User: The target is translation initiation factor 1A from a Candidatus Pacearchaeota archaeon: MKKPVKKKQYGHHRGERPREGDGPVRVKKPREGEFVGLIVQRYGGNRMEVQCNDGKVRNGRVPGRYRRKLWLRPGDFVIVVPWEDNDEKADVVFKYQKNQKNALKKAGLVNDEMVSGF

The starting binder is a nanobody: QVQLVESGGGLVQAGGSLRLSCAVSGRTFDIFIVGWFRQAPGKEREFVAGIRWSTGASYVADSAKGRFTISRDNAKNSVYLQMDSLKPEDTALYYCAAKERPKKVTSSWRGIPIYWGQGTQVTVSS

Structure prediction before any mutation:
């Protein structure tokens, strides 16, 4: 009748893994120098406008090693890595799941205005 | 360049409904998003809802989710806020707001100005 509490997912080191269940926030956080961004529109040619949580707009693209793994639409949240020699450009290296928006807000990585696009 | 004119505010009893309108005029080609903010006395202005101008994609703040709906009428260049199940804490001055798309890649999207309407008062009585 009682089921054992299921452990958090195995194989979670892909960066999509929620934090193990010792806290309410279960989203991958950007590393030093990385940002959470909102895909605003696609430019074509695997390029897109990304509004980032540091207040900057970047021209994002999916690098070749992620192309088959990341399929991005306007409204998606992502992690971007700015190019070392041009902070106006960035690689998209991670896509959040649609249901992670509230967790991003709770973690202070986005707010309602950013989520809306204001 | 862009003008926003709100209407539809007023006095309503708790549990009631009200529909706010925002007529958008002027140079609307570059508008990215139109939405609603509200400010109650002694409080900071807060986001209520927004709708992407070209796509119609919308978002409603958590405080209003399930009760408020934002929509757009392309023929009238207007945006509406349908407010249902109103509560006294919804009492505020409601502002229409609009933001343009960056004209070029820029280092600061938060620095892009927001156009504001004059505001329309919504008062919800017990």
């Amino acid at each position: 009748m009682k089921k054992p509490v299921k452990k958090k997912q195995y194989g979670h080191h892909r960066g999509e893994r929620p934090r193990e269940g010792d806290g309410p926030v279960r989203v991958k956080k950007p590393r030093e120098g990385e940002f959470v961004g909102l895909i605003v529109q696609r430019y074509g040619g695997n390029r897109m406008e990304v509004q980032c949580n540091d207040g900057k707009v970047r021209n994002g693209r999916v690098p070749g090693r992620y192309r088959r793994k990341l399929w991005l639409r306007p409204g998606d949240f992502v992690i971007v890595v700015p190019w070392e020699d041009n902070d106006e450009k960035a690689d998209v290296v991670f896509k959040y799941q649609k249901n992670q928006k509230n967790a991003l807000k709770k973690a202070g990585l986005v707010n309602d205005e950013m989520v809306s696009g204001f | 360049q862009v003008q926003l004119v709100e209407s539809g505010g007023g006095l309503v009893q708790a549990g009631g409904s009200l529909r706010l309108s925002c007529a958008v005029s002027g140079r609307t080609f570059d508008i990215f998003i139109v939405g609603w903010f509200r400010q109650a006395p002694g409080k900071e202005r807060e986001f209520v809802a927004g709708i992407r101008w070209s796509t119609g994609a919308s978002y409603v703040a958590d405080s209003a989710k399930g009760r408020f709906t934002i929509s757009r009428d392309n023929a009238k260049n207007s945006v509406y806020l349908q407010m249902d199940s109103l509560k006294p804490e919804d009492t505020a001055l409601y502002y229409c707001a609009a933001k343009e798309r960056p004209k070029k890649v820029t280092s600061s999207w938060r620095g892009i100005p927001i156009y504001w309407g004059q505001g329309t008062q919504v008062t919800v009585s017990s």

How does it sit?

Reply: All structures and binding effects here are computed, not measured. Numbering is sequential along each chain, not by an antibody scheme, and residues are the binder's unless marked as the target's.

Ile33, Phe37, Phe47, Ala97, Lys99 and Ile114 surround the target's last residue, Phe118. In CDR3, Trp109 lies against target Gln51, Gly55, Lys56 and Val57, while Arg101 hydrogen-bonds to target Gln41.

User: Ile33 touches target Ser116 through Phe118, Ile114 touches target Phe118, and Tyr59 hydrogen-bonds to target Lys105 and Asp112. True or false: Ile33Phe/Tyr59Leu/Ile114Thr would favor binding.

Reply: False; it is predicted to disfavor binding, so the start remains the working design. No reliable arrangement of the complex emerges. Leucine lacks tyrosine's hydroxyl, and the other replacements may disturb the fit around target Phe118, but none can be blamed alone.

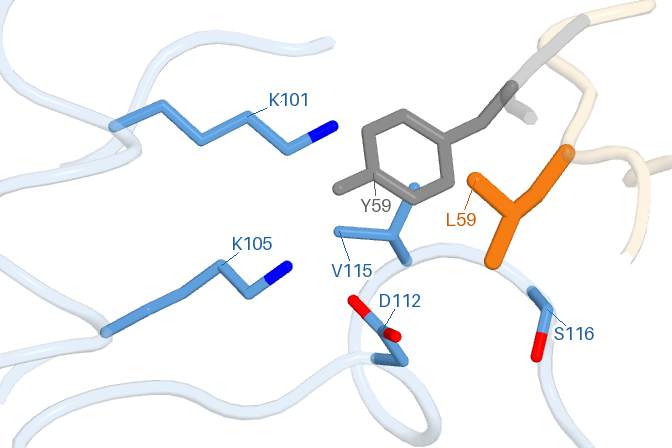
Tyr59Leu near target Lys105 and Asp112, with the old side chain gray, the new one orange and target residues blue. Each close-up shows one of several predicted models, with close polar atoms joined by dashes; the discussion ignores those that don't recur across predictions.

User: Ser107 grazes target Lys56 and Val57, and Gly111 has no lasting contact. Is Ser107Glu/Gly111Asn likely to hurt the interaction?

Reply: No, the predicted interaction stays about the same, and the working design is unchanged. Glu107 only brushes target Gly55 and Val57, and Asn111 finds no stable partner, so both side chains probably contribute little.

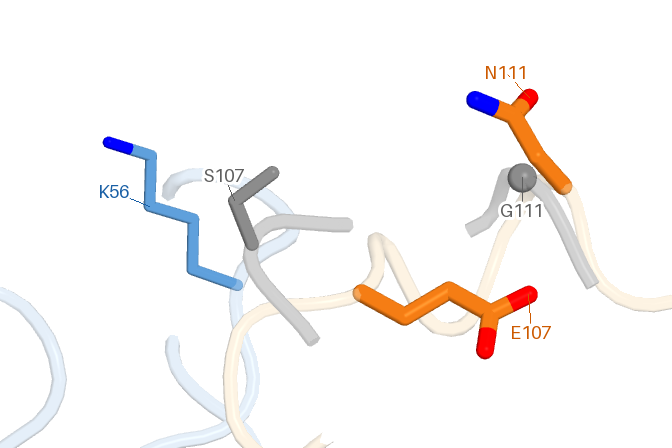
Ser107Glu/Gly111Asn with target Lys56.

User: Lys99 rests against target Phe118. Which direction does binding move with Lys99Tyr?

Reply: Downward, in the prediction, so lysine stays. The variant cannot be placed with confidence. Perhaps a rigid ring fits poorly where a flexible chain lines the pocket for target Phe118.

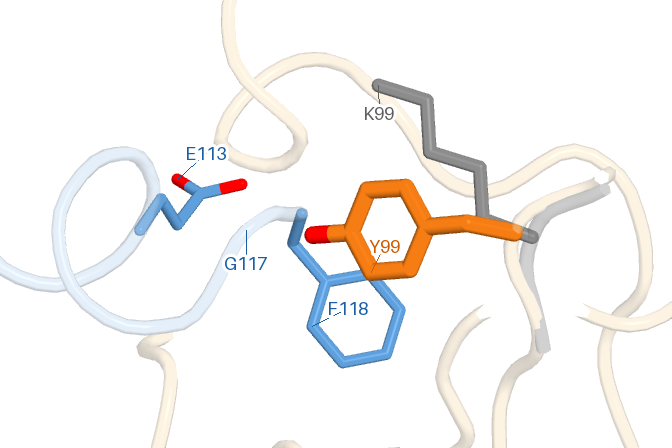
Lys99Tyr laid onto the earlier design's pose, with target Glu113, Gly117 and Phe118.

User: In CDR3, Val105 contacts target Glu88, and Thr106 skims target Val57. Would Val105Pro/Thr106Gly be considered affinity-maturing?

Reply: Yes, predicted affinity improves, and this becomes the working design. Pro105 meets target Asn59, the backbones of Gly106 and Ser107 hydrogen-bond to that of target Val57, and Pro102 leans on the same valine. Thr55 also reaches target Pro74, although some contacts go, including Asp62's salt bridge to target Lys105. Proline's rigidity and glycine's freedom may together let the loop pair with the target strand.

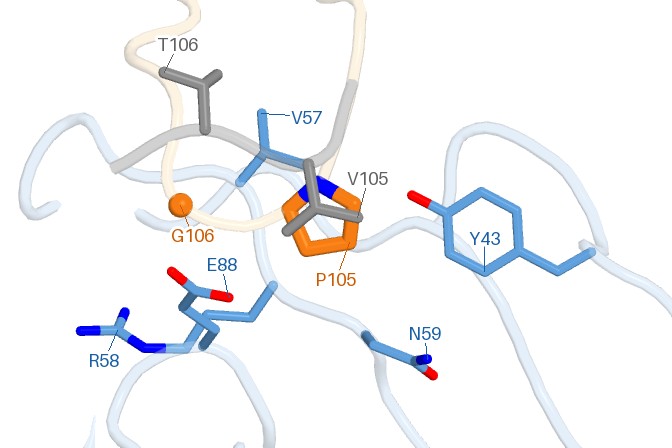
Val105Pro/Thr106Gly with target Val57, Asn59 and Glu88.

User: In CDR1, Phe32 now touches target Val40, and Ile33 touches target Gly117 and Phe118. In which direction does Phe32Leu/Ile33Ala push binding?

Reply: Upward, as modelled, and both replacements carry forward. Leu32 only grazes target Gln51 and Gly117, while Ala33 still meets target Phe118. Arg52 gains a hydrogen bond to the backbone of target Met114, and Lys99 loses one to that of target Phe118. Less bulk may let the target's tail settle better.

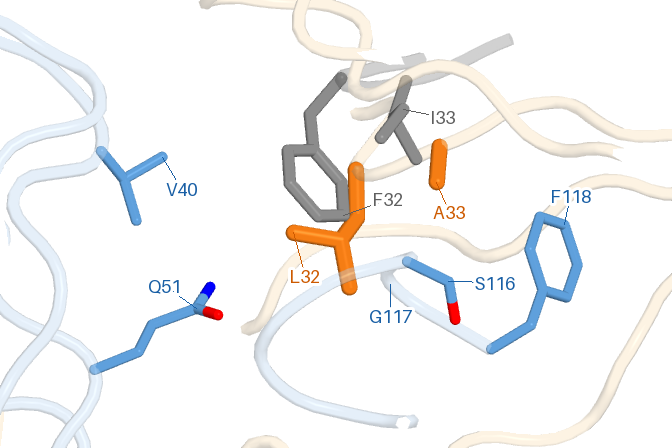
Phe32Leu/Ile33Ala with target Val40, Gln51, Gly117 and Phe118.

User: Gly35 lightly touches target Phe118, and Arg101 now has a hydrogen bond to target Gln41 and a salt bridge to target Glu49. True or false: Gly35Asp/Arg101Gln would favor binding.

Reply: False; predicted binding is far worse, and the design is dropped. There is no dependable structure to inspect. Aspartate may bury a charge beside target Phe118, and glutamine cannot form the salt bridge; either could be costly.

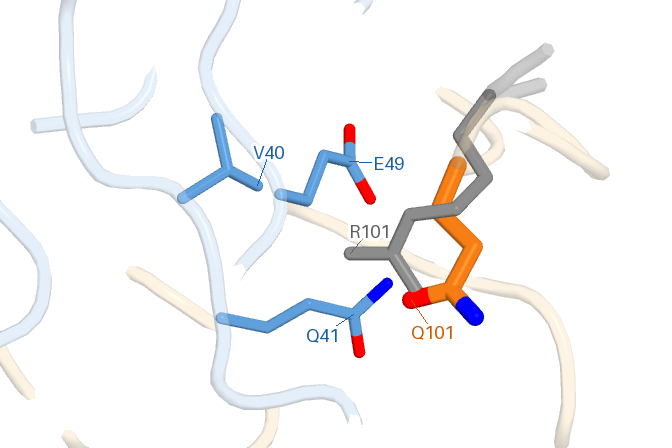
Arg101Gln with target Val40, Gln41 and Glu49.

User: Ser58, in CDR2, has no consistent contact, and Ser107 pairs backbones with target Val57. Is Ser58Thr/Ser107Glu likely to hurt?

Reply: No, it is predicted to help, and both join the working design. Thr58 has no consistent contact either, and Glu107 keeps the same backbone bond, so the contacts do not explain the gain.

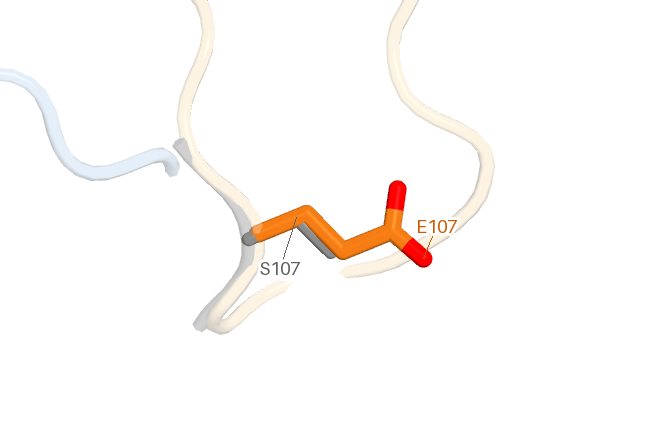
Ser107Glu, with no target residue close enough to draw.

User: Arg101 still engages target Gln41 and Glu49. Which direction does binding move with Arg101Phe alone?

Reply: Sharply downward in the prediction, so arginine stays. Phe101 lies against target Val40 and Gln41, but the hydrogen bond and salt bridge vanish, and Lys99 and Trp109 each lose a contact. Nonpolar packing apparently cannot replace the charge pairing here.

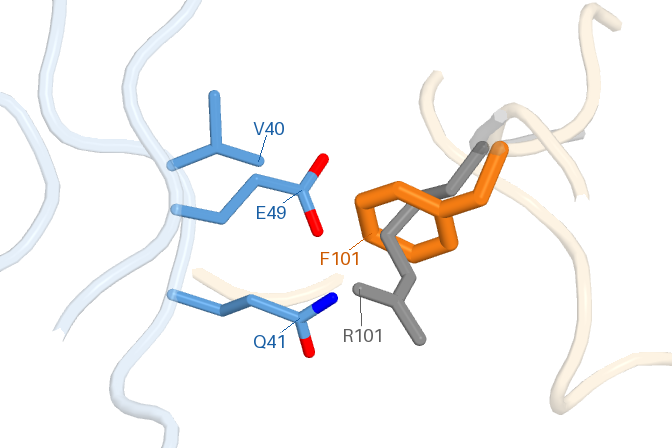
Arg101Phe with target Val40, Gln41 and Glu49.

User: Ala33 and Lys99 touch target Phe118, and Lys99 also bonds to target Glu113 through its charge and to the backbone of target Gly117. Would Ala33Val/Lys99Asn mature affinity?

Reply: No, it greatly erodes predicted affinity and is not kept. Val33 adds contact with target Gly117, and Asn99 retains the packing and hydrogen bond but not the salt bridge. Arg52 also loses a hydrogen bond to target Gln51. The missing charge, the added bulk at 33, or both may be responsible.

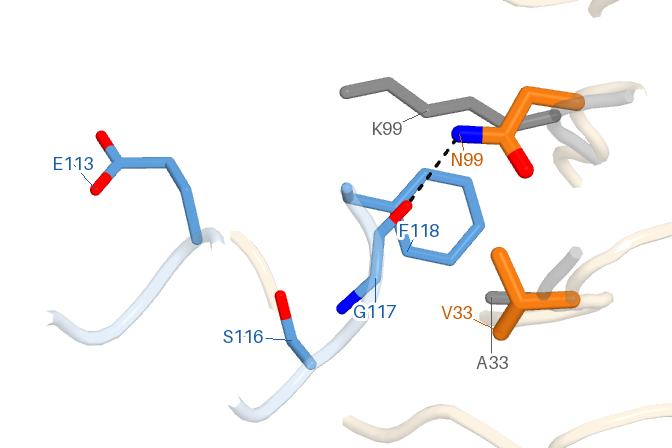
Ala33Val/Lys99Asn with target Glu113, Gly117 and Phe118.

User: Thr55, in CDR2, sits against target Pro74 and Gly75. In which direction does Thr55Ser push binding?

Reply: Upward, as computed, so Ser55 enters the working design. It keeps only the contact with target Pro74. Removing a methyl group may ease a tight fit, though the contacts give no clear reason.

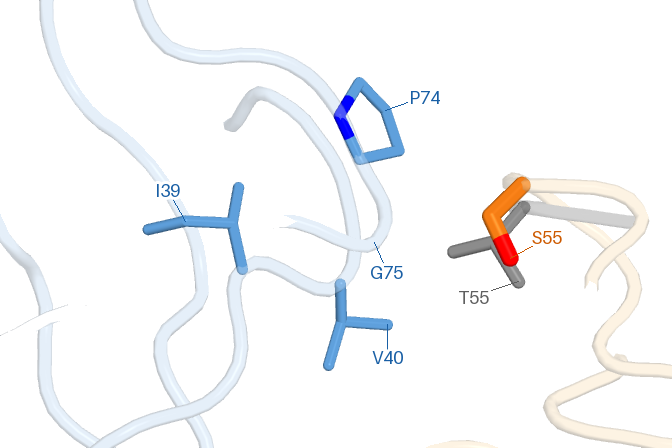
Thr55Ser with target Val40, Pro74 and Gly75.

User: Leu32 hardly reaches the target. Arg52 touches target Leu38 and hydrogen-bonds to target Gln51 and Met114. Trp109 spans the target's strands around Gly55 and its helix at Glu113 and Met114. True or false: Leu32Tyr/Arg52Leu/Trp109Tyr would favor binding.

Reply: True, by prediction, and all three carry forward. Tyr32 nestles against target Leu38, Val40, Gln51 and Gly117, hydrogen-bonding to that glutamine and the backbone of target Glu113. Leu52 makes only glancing contacts. Tyr109 keeps most of tryptophan's contacts and adds a hydrogen bond to target Asn111. Tyr32 seems to take over Arg52's role, so the replacements may depend on one another.

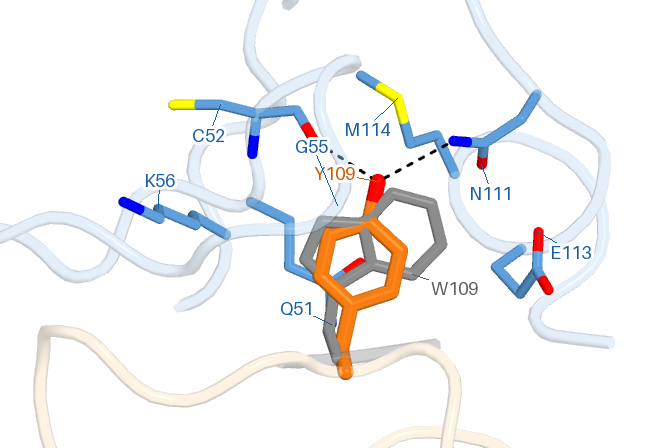
Trp109Tyr with target Gln51, Gly55, Asn111 and Glu113.

User: Tyr32 now fills that patch, and Pro102 rests on target Val57. Is Tyr32Glu/Pro102Ile likely to hurt?

Reply: Yes, it is expected to hurt badly, and the working design stands. Ile102 still touches target Val57. Glu32 holds on to target Val40 and Gln51 but loses the ring's other contacts and sits near target Glu49. Lost packing and charge repulsion are plausible causes, though Ile102 may contribute.

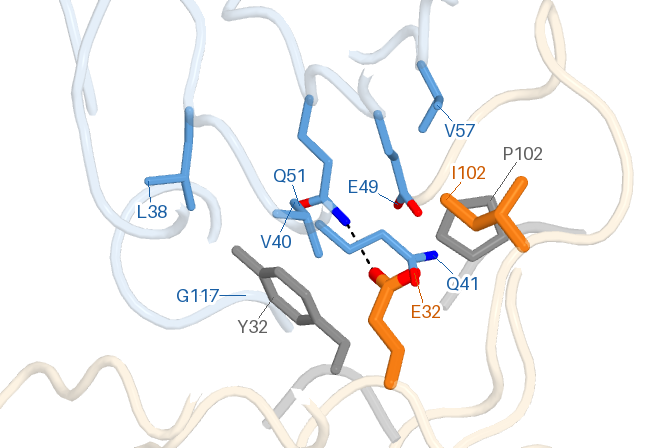
Tyr32Glu/Pro102Ile with target Val40, Glu49, Gln51 and Val57.

User: Gly106 and Ser108 hydrogen-bond to the backbones of target Val57 and Gly55, respectively. Which direction does binding move with Gly106Arg/Ser108Gln?

Reply: Steeply downward, as modelled, so neither is kept. Arg106 gains a salt bridge to target Glu88, but both hydrogen bonds disappear, and Tyr32 and Pro105 lose some packing. The larger side chains probably disrupt the loop's close fit to the strand, outweighing the new charge pair.

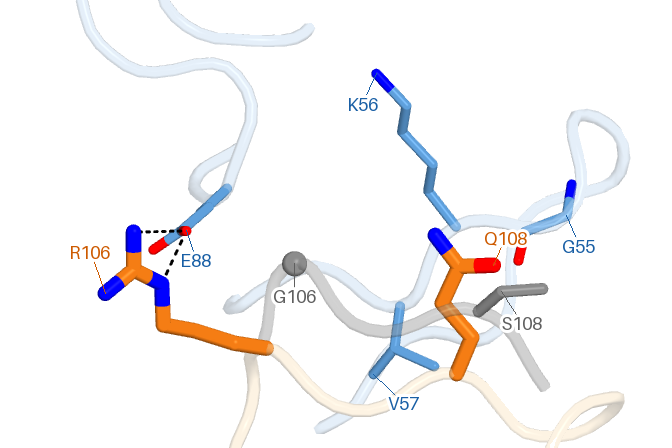
Gly106Arg/Ser108Gln with target Gly55, Val57 and Glu88.

User: Ser54, in CDR2, hydrogen-bonds to target Val40 and Gln41, and Glu107 pairs backbones with target Val57. Would Ser54Asn/Glu107Tyr count as affinity-maturing?

Reply: No, it erodes predicted affinity and is set aside. Both new residues preserve those bonds. Tyr32 loses contact with target Leu38, while Tyr59 gains packing against target Lys105. These small shifts do not clearly account for the decline.

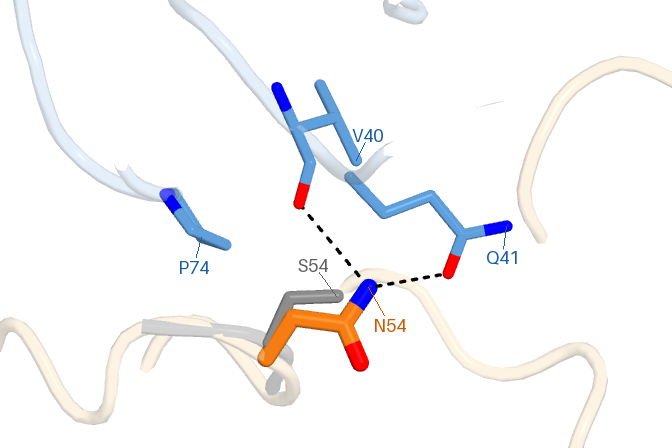
Ser54Asn with target Val40, Gln41 and Pro74.

User: Gly50, in CDR2, just brushes target Ser116, and Pro105 lies against target Tyr43, Arg58 and Asn59. In which direction does Gly50Ser/Pro105Arg push binding?

Reply: Far downward in the prediction, leaving the working design unchanged. Ser50 hydrogen-bonds to the backbone of target Ser116 and touches target Phe118, which Phe47 no longer does. Arg105 hydrogen-bonds to target Tyr43 but leaves proline's other two partners, and Tyr32 loses contacts too. Serine may crowd the pocket, and removing proline may loosen CDR3.

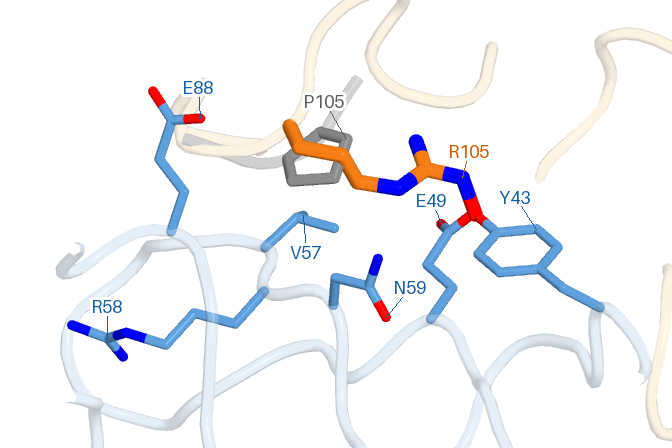
Pro105Arg with target Tyr43, Arg58 and Asn59.

User: Tyr32 covers the patch around target Leu38 and Gln51, while Arg101 touches target Gln41 and pairs with target Glu49. True or false: Tyr32Arg/Arg101His would favor binding.

Reply: False; it is predicted to disfavor binding strongly and is dropped. Arg32 retains only target Val40 and Gln51. His101 hydrogen-bonds to target Gln41 and Glu49 without a salt bridge, and Ser54 and Pro105 lose contacts. Losing tyrosine's ring, trading arginine for mostly neutral histidine, or both could explain the fall.

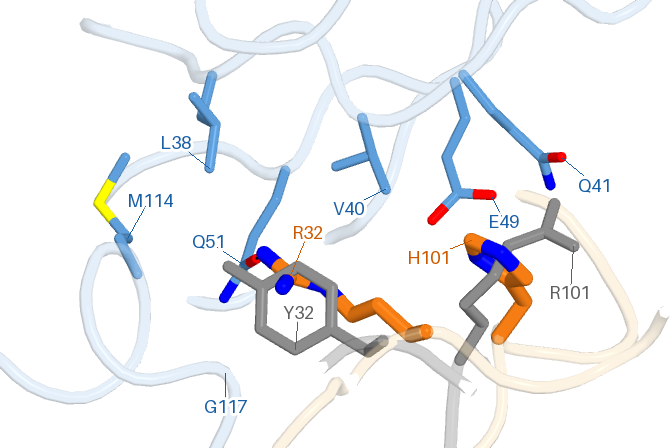
Tyr32Arg/Arg101His with target Val40, Gln41, Glu49 and Gln51.

User: Which design is best overall?

Reply: The working design, with far better predicted binding than the start and a confidently modelled interface: QVQLVESGGGLVQAGGSLRLSCAVSGRTFDIYAVGWFRQAPGKEREFVAGILWSSGATYVADSAKGRFTISRDNAKNSVYLQMDSLKPEDTALYYCAAKERPKKPGESYRGIPIYWGQGTQVTVSS

It carries Phe32Tyr/Ile33Ala/Arg52Leu/Thr55Ser/Ser58Thr/Val105Pro/Thr106Gly/Ser107Glu/Trp109Tyr.

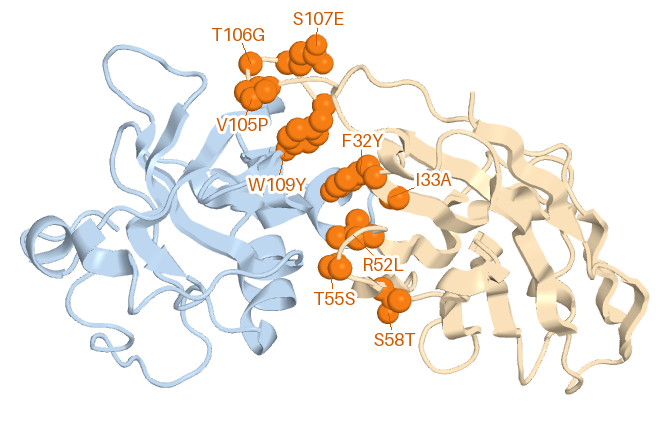
The whole final complex, with the target pale blue, the binder pale orange and side chains that differ from the start as orange spheres.

User: What does this target want from a binder?

Reply: The predictions favor a largely nonpolar pocket for target Phe118, built from Ala33, Phe37, Phe47, Ala97, Ile114 and the flexible chain of Lys99. They also favor a CDR3 that follows the target strand at Gly55 to Asn59, with rigid Pro105, small Gly106 and Ser108, and backbone bonds from positions 106 and 107. Tyrosines at 32 and 109 combine broad packing with hydrogen bonds.

Single replacements give the clearest evidence: positively charged arginine over phenylalanine at 101, facing target Glu49; lysine over tyrosine at 99; and serine over threonine at 55. Grouped replacements argue more tentatively against charged residues at 32 or 35, more bulk at 33 or 50, and long side chains at 105, 106 or 108. The predictions do not reward a new salt bridge or hydrogen bond that comes at the expense of the pocket or the backbone pairing.